Student: The target is the Stage 0 sporulation protein A homolog from Catonella: MKILHLEDSASKHSEIRSVLLSCGINSDDIVWVTNLTDGIDKIKEAAEKGEHFDLAITDMYYPVEPGGYEEKDTGDKFVEFVKSEGLKLPVIICSSVNIKDGSVLDCVWFSPLSNWEMELRALVEELK

The starting minibinder is: QPLTLAELEEIARRGRRIGNFLFRFYSALGDKRRARATRRFFRRFFAAVQDYFDRMLAAGNEEYREFYYRLNR

The two are predicted to dock like this:
Amino acid sequence: MKILHLEDSASKHSEIRSVLLSCGINSDDIVWVTNLTDGIDKIKEAAEKGEHFDLAITDMYYPVEPGGYEEKDTGDKFVEFVKSEGLKLPVIICSSVNIKDGSVLDCVWFSPLSNWEMELRALVEELK
Amino acid sequence: QPLTLAELEEIARRGRRIGNFLFRFYSALGDKRRARATRRFFRRFFAAVQDYFDRMLAAGNEEYREFYYRLNR
């Protein structure tokens, strides 16, 4: 199961990665990018090789370009890219802001006050 | 007597730990019914945690306000 993780925070990536590894996802199957452009490029690179991602996990607030400033709607731009390209790629929004978006697989609120670990684990297990 | 933010965070942390142990256990057993029931129970539990946070925020509690701004930058 190949997973794309769009997240500019190394510590948040590390926590989410730990849950994915505990679900039996291979380390080599987790592709971490810190901006939208690199995420789109990874999807295009996989398609060129006849491969695909099975899941994308995206934050909301991260840079569009490498080295750019964080923007509040970058995750929405990623979701729009997936839709506009007609990709059969499940998307989970995993954000510190409690977001509802019916157009994605699910939204997981990443907070010390939420059950984000169990919700993420359940979604991944369902897709396996 | 109202809960401090630290007490609420600890309740959430312990709830998350217990919920994950039960969910993983029932999943390992292949008991999908109990795994789903665990997930539903903890969804309600964390809905109550969120509701308490929202009430304290609406009441103007400074500790809860500071935490809110930290989460939302």

Tutor: Every structure and outcome here is a computed prediction, plausible but untested by experiment.

Student: The first step changes binder Arg16 to Phe and Arg39 to Leu. Arg16, in helix 1, hydrogen-bonds to the target backbone at Pro112 and Ser114. Arg39, in helix 2, touches target Met118 and Ala122 and forms a salt bridge with Glu119. Does predicted binding drop?

Tutor: Yes, steeply, so the start remains the running best. The binder no longer has a reliable placement. Neither new side chain can hydrogen-bond, which may explain it, though either could be responsible.

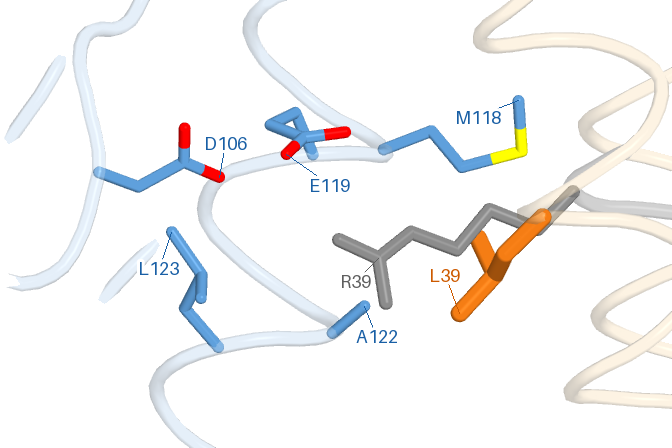
Arg39 to Leu near target Met118, Glu119 and Ala122, with the old side chain gray, the new one orange and target residues blue. The close-ups each come from a single predicted structure, whose polar contacts are dashed; the text counts only contacts that most of the models share.

Student: Next come Phe23 to Met in helix 1 and Val49 to Ala in helix 2. Phe23 rests against target Met118, Arg121 and Ala122, and Val49 against Leu113. Is binding predicted to strengthen?

Tutor: No, it weakens. Met23 reaches only Met118, Ala49 loses Leu113, and binder Asn20 loses its hydrogen bond to Arg121. Thinner hydrophobic coverage is a plausible cause.

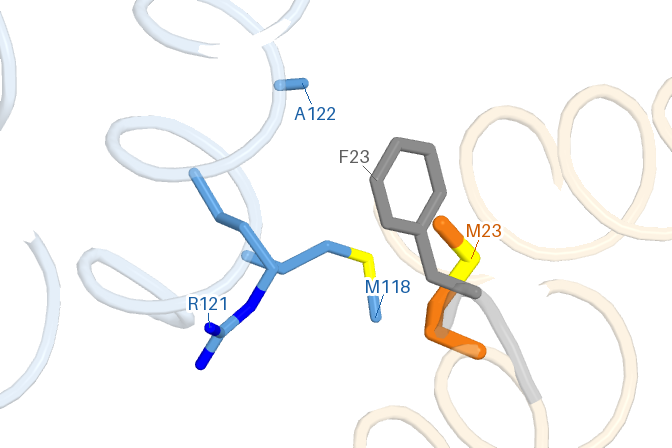
Phe23 to Met, with target Met118, Arg121 and Ala122.

Student: Helix 2's Arg43 pairs with target Glu119, and helix 3's Phe67 touches Pro112 and Leu113. What's the predicted outcome of Arg43 to His with Phe67 to Val?

Tutor: No meaningful shift, so neither is kept. Both positions lose contact, but binder Arg16 gains target Glu117 and binder Gln50 bonds to Leu113's backbone, perhaps compensating.

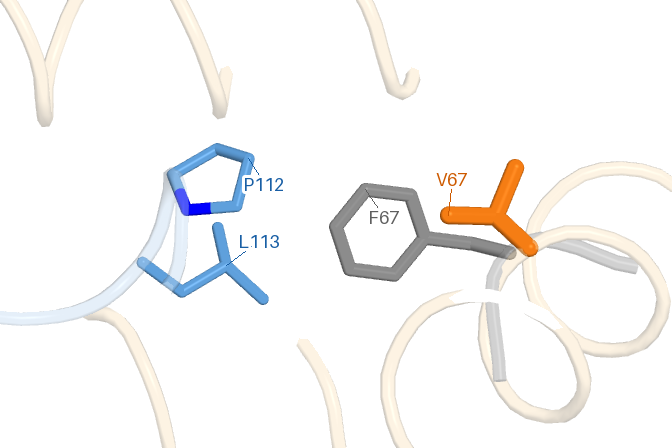
Phe67 to Val, with target Pro112 and Leu113.

Student: The binder's terminal Arg73 touches target Tyr61 and pairs with Glu70. Evaluate Arg73 to Gln: better, worse or equivalent?

Tutor: Equivalent in the model, and not adopted. Gln73 holds neither contact, suggesting that this loop residue's salt bridge contributes little.

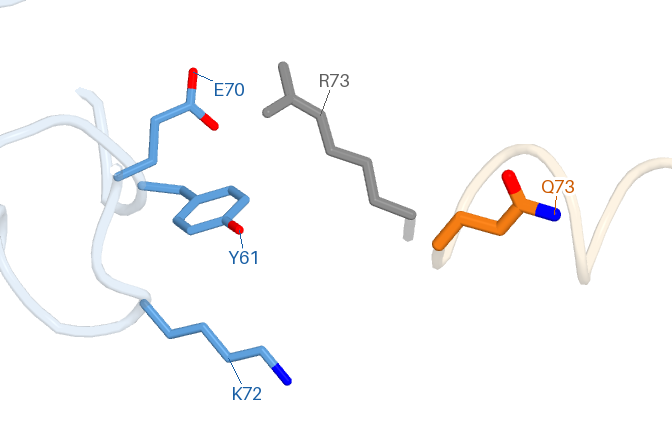
Arg73 to Gln, with target Tyr61, Glu70 and Lys72.

Student: Judge Arg43 to Phe with Phe53 to Gln, both in helix 2. The old residues contact target Glu119 and Leu113, respectively. Does predicted binding drop?

Tutor: No, it holds steady, and the start stays. Gln53 still touches Leu113, while Phe43 makes no lasting contact. Arg43's salt bridge again looks dispensable.

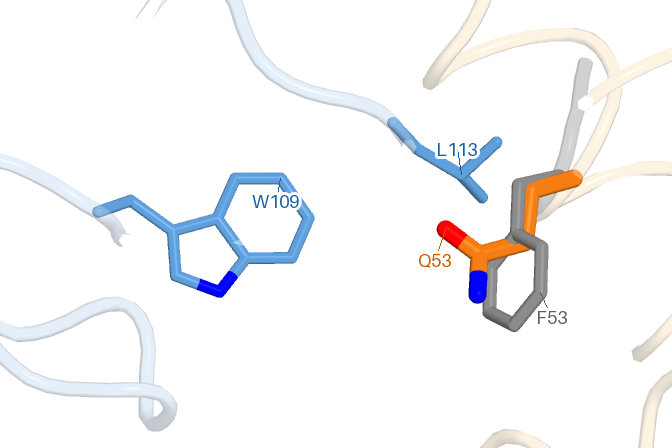
Phe53 to Gln, with target Trp109 and Leu113.

Student: Val49 touches target Leu113, and its neighbor Gln50 touches Trp109. Do Val49 to Leu and Gln50 to His bring stronger predicted binding?

Tutor: No, it matches the running best, which stands. Leu49 keeps Leu113. His50 keeps Trp109, adds Ser114 and hydrogen-bonds to Leu113's backbone, so extra contacts need not bring a gain.

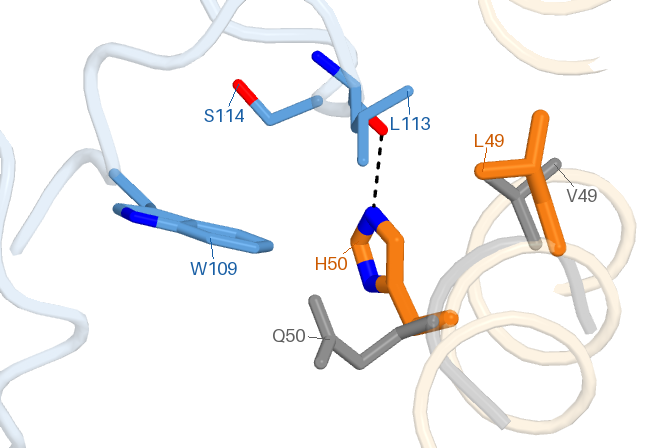
Val49 to Leu and Gln50 to His, with target Trp109, Leu113 and Ser114.

Student: What's the predicted outcome of Arg39 to His with Phe53 to Tyr? Arg39 meets target Met118, Glu119 and Ala122, and Phe53 meets Leu113.

Tutor: An improvement, and both are carried forward. His39 keeps those neighbors, with a hydrogen bond to Glu119 replacing the salt bridge. Tyr53 spans Leu113 and Trp109, and binder Gln50 gains a hydrogen bond to target Asn98. Broader aromatic packing may help, but the credit can't be divided.

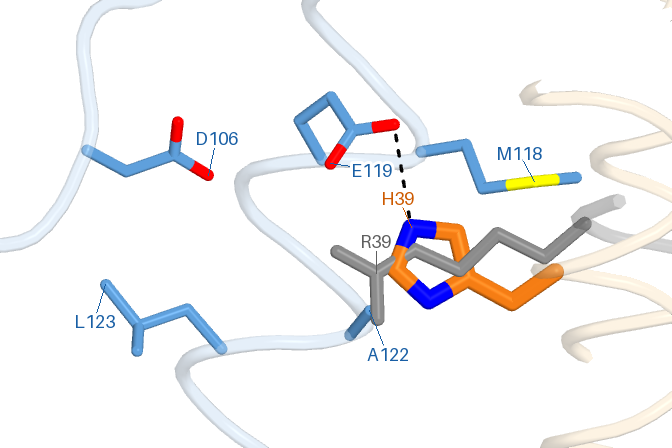
Arg39 to His, with target Met118, Glu119 and Ala122.

Student: Evaluate Gln50 to Glu, where the glutamine now contacts target Asn98 and Trp109.

Tutor: A better binder by prediction, and the new running best. Glu50 retains both contacts and adds a salt bridge with target Lys100. A negative charge on a similarly shaped side chain probably complements that lysine, even though binder Phe23 and His39 lose Ala122.

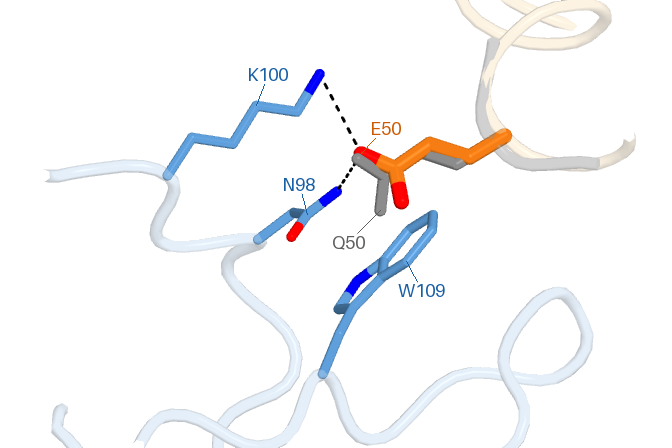
Gln50 to Glu, with target Asn98, Lys100 and Trp109.

Student: Judge Phe23 to Leu with Phe67 to Tyr. Phe23 now touches target Met118 and Arg121, and Phe67 touches Pro112 and Leu113. Does predicted binding drop?

Tutor: Yes, sharply, and both are discarded. Leu23 keeps only Met118, and Tyr67 just grazes Ser111, Pro112 and Leu113. Binder Asn20 and His39 lose hydrogen bonds to Glu117 and Glu119, suggesting a wider loosening.

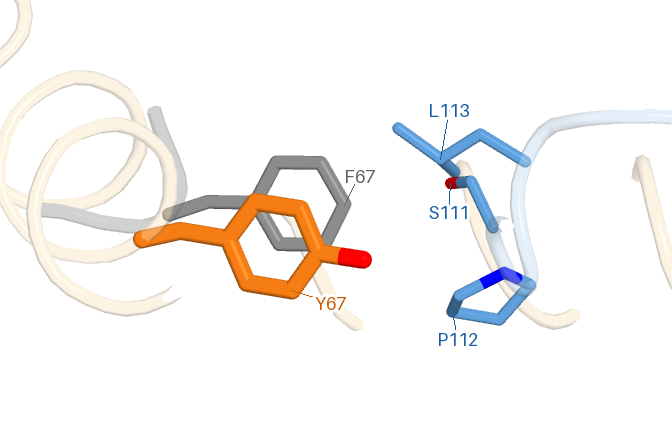
Phe67 to Tyr, with target Ser111, Pro112 and Leu113.

Student: Helix 1's Glu9 lies against target Pro112 and Leu113 in the running best. Does Glu9 to Asp strengthen predicted binding?

Tutor: No, it weakens greatly. Asp9 hardly reaches either, and binder Arg16 loses its bond to Ser114's backbone. The charge is unchanged, so Glu's extra length probably matters.

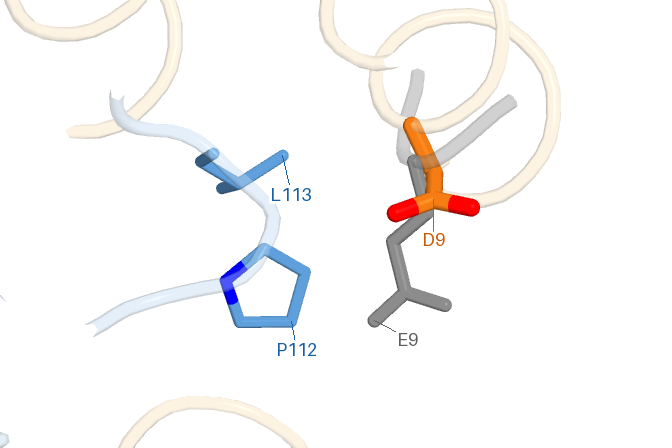
Glu9 to Asp, with target Pro112 and Leu113.

Student: What's the predicted outcome of Phe23 to Leu with Tyr53 to Phe? Phe23 covers target Met118 and Arg121, and Tyr53 covers Trp109 and Leu113.

Tutor: A large reduction. Leu23 loses Arg121, Phe53 loses Trp109, and binder His39 no longer nestles against Glu119. Leucine's branched shape may fit poorly, since both variants carrying it suffer, but it never appears alone.

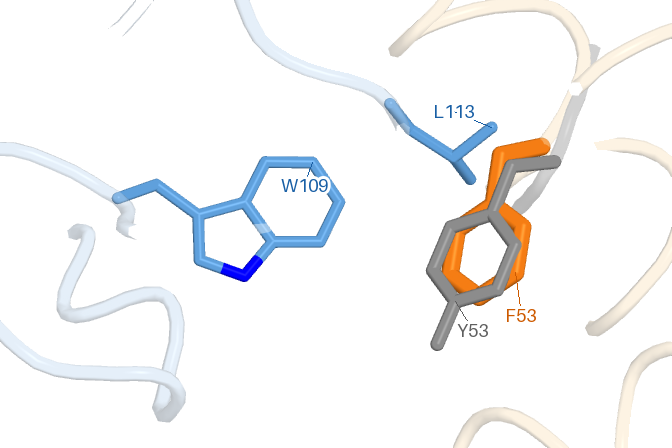
Tyr53 to Phe, with target Trp109 and Leu113.

Student: Evaluate His39 to Tyr with Phe46 to Gln. His39 touches target Met118 and bonds to Glu119, while helix 2's Phe46 lies across Leu113, Ser114 and Asn115.

Tutor: A worse binder in the model, so neither stays. Tyr39 still bonds to Glu119, and Gln46 bonds to the backbone of Leu113 and Asn115. Those polar contacts may not repay the loss of a ring, though the bulkier Tyr39 could also cost something.

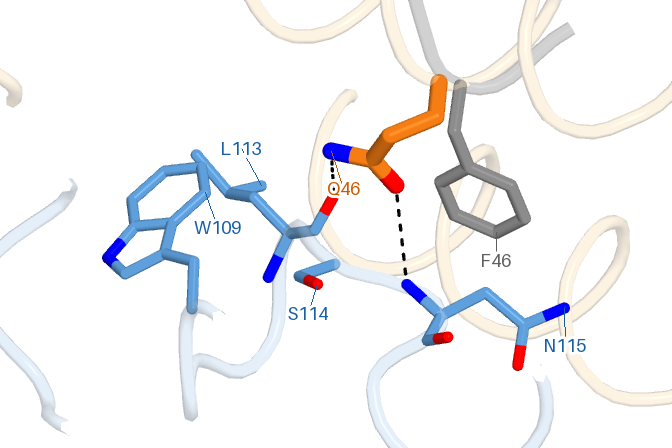
Phe46 to Gln, with target Trp109, Leu113, Ser114 and Asn115.

Student: Judge Phe23 to Met with Phe67 to Met. The rings touch target Met118 and Arg121, and Pro112 and Leu113, respectively. Does predicted binding drop?

Tutor: No, it climbs, and both join the running best. Met23 touches Met118, Met67 keeps both partners, and binder Leu71 gains target Ser111. Flexible methionines may settle more comfortably, though the contacts don't establish that. Met23 lost earlier alongside Ala49, so its effect may depend on context.

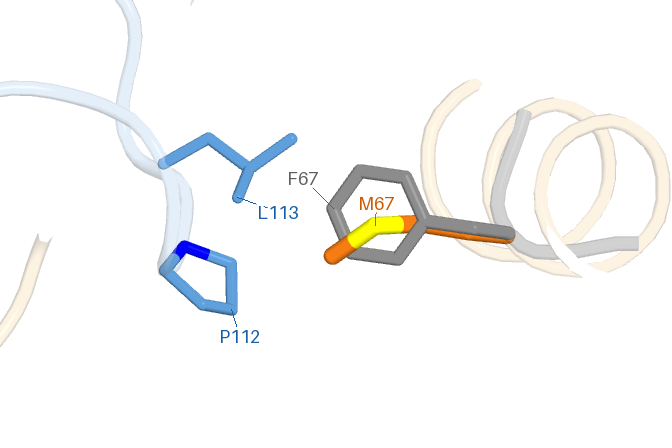
Phe67 to Met, with target Pro112 and Leu113.

Student: In helix 1, Leu8 touches target Leu113 and Asn20 hydrogen-bonds to Glu117. Do Leu8 to Phe and Asn20 to Gly bring stronger predicted binding?

Tutor: No, it weakens severely, and the binder's placement becomes uncertain. Phe8 might crowd Leu113, while glycine removes a bonding side chain and tends to destabilize helices.

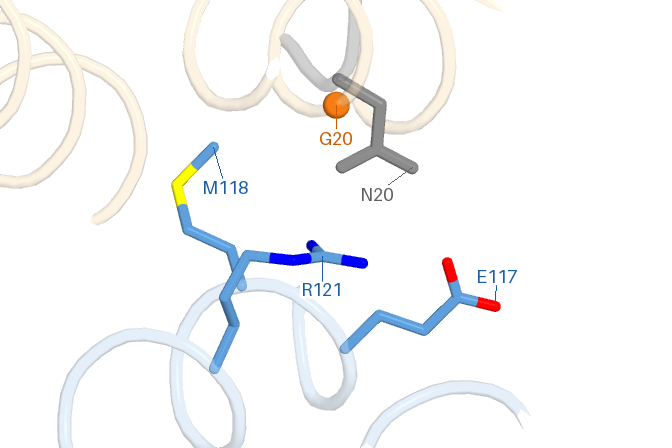
Asn20 to Gly, with target Glu117, Met118 and Arg121.

Student: Helix 3's Leu71 touches target Ser96, Trp109 and Ser111, and its backbone bonds to Ser96. What's the predicted outcome of Leu71 to Phe?

Tutor: A reduction, so leucine stays. Phe71 touches Ser96 and Pro112 but loses the other contacts and the hydrogen bond. The ring is probably too bulky to sit where leucine does.

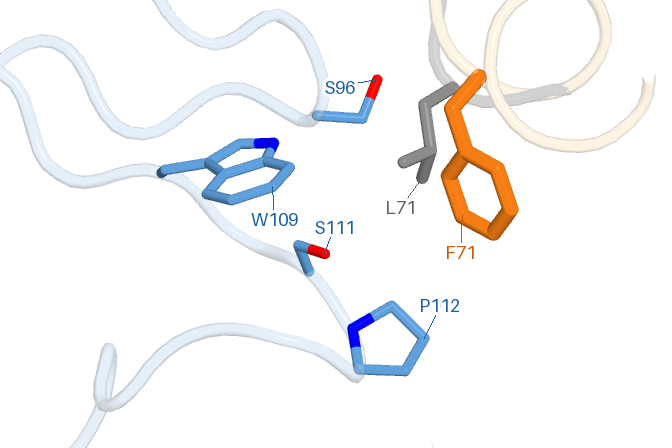
Leu71 to Phe, with target Ser96, Trp109, Ser111 and Pro112.

Student: Evaluate Gly19 to Tyr with Arg43 to His. Gly19, in helix 1, only brushes target Met118, and Arg43 pairs with Glu119.

Tutor: A far worse binder by prediction. Tyr19 presses against Met118, but binder Met23 loses that contact, and neither His39 nor His43 holds Glu119. His43 was tolerated in an earlier pair, so crowding by Tyr19 is the likelier cause.

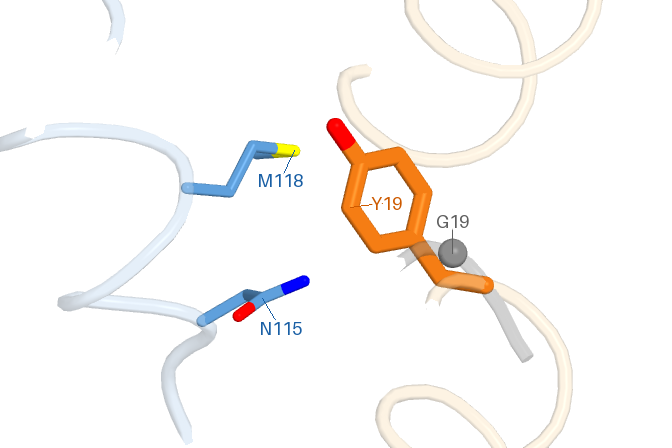
Gly19 to Tyr, with target Asn115 and Met118.

Student: Which design is best overall?

Tutor: The one combining the substitutions Phe23 to Met, Arg39 to His, Gln50 to Glu, Phe53 to Tyr and Phe67 to Met. It is predicted to bind far better than the start, with a confidently modelled interface: QPLTLAELEEIARRGRRIGNFLMRFYSALGDKRRARATHRFFRRFFAAVEDYYDRMLAAGNEEYREMYYRLNR

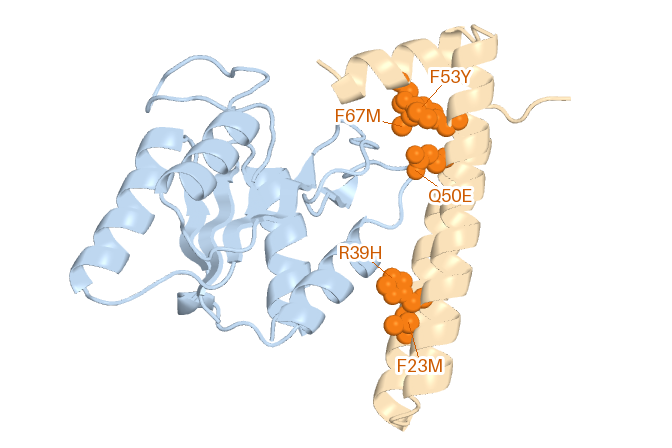
The final complex, with the target pale blue, the binder pale orange and side chains that differ from the start as orange spheres.

Student: What does this target want from a binder?

Tutor: The predictions favor hydrophobic side chains around target Leu113, supplied by binder Leu8, Ala12, Phe46, Val49, Tyr53 and Met67, and around target Met118, supplied by Met23 and Phe42. Tyr53 and Leu71 also cover target Trp109.

Among polar contacts, they favor Glu50 beside target Lys100, and the best design keeps hydrogen bonds from Arg16 to the target backbone, Asn20 to Glu117 and His39 to Glu119. The salt bridges of binder Arg43 and Arg73 appear to matter less.

They disfavor shortening binder Glu9 or enlarging Leu71 to Phe. With less certainty, because these come in pairs, they also disfavor bulk at binder positions 8 and 19, Gly20, Leu23, Gln46, and nonpolar replacements at 16 and 39.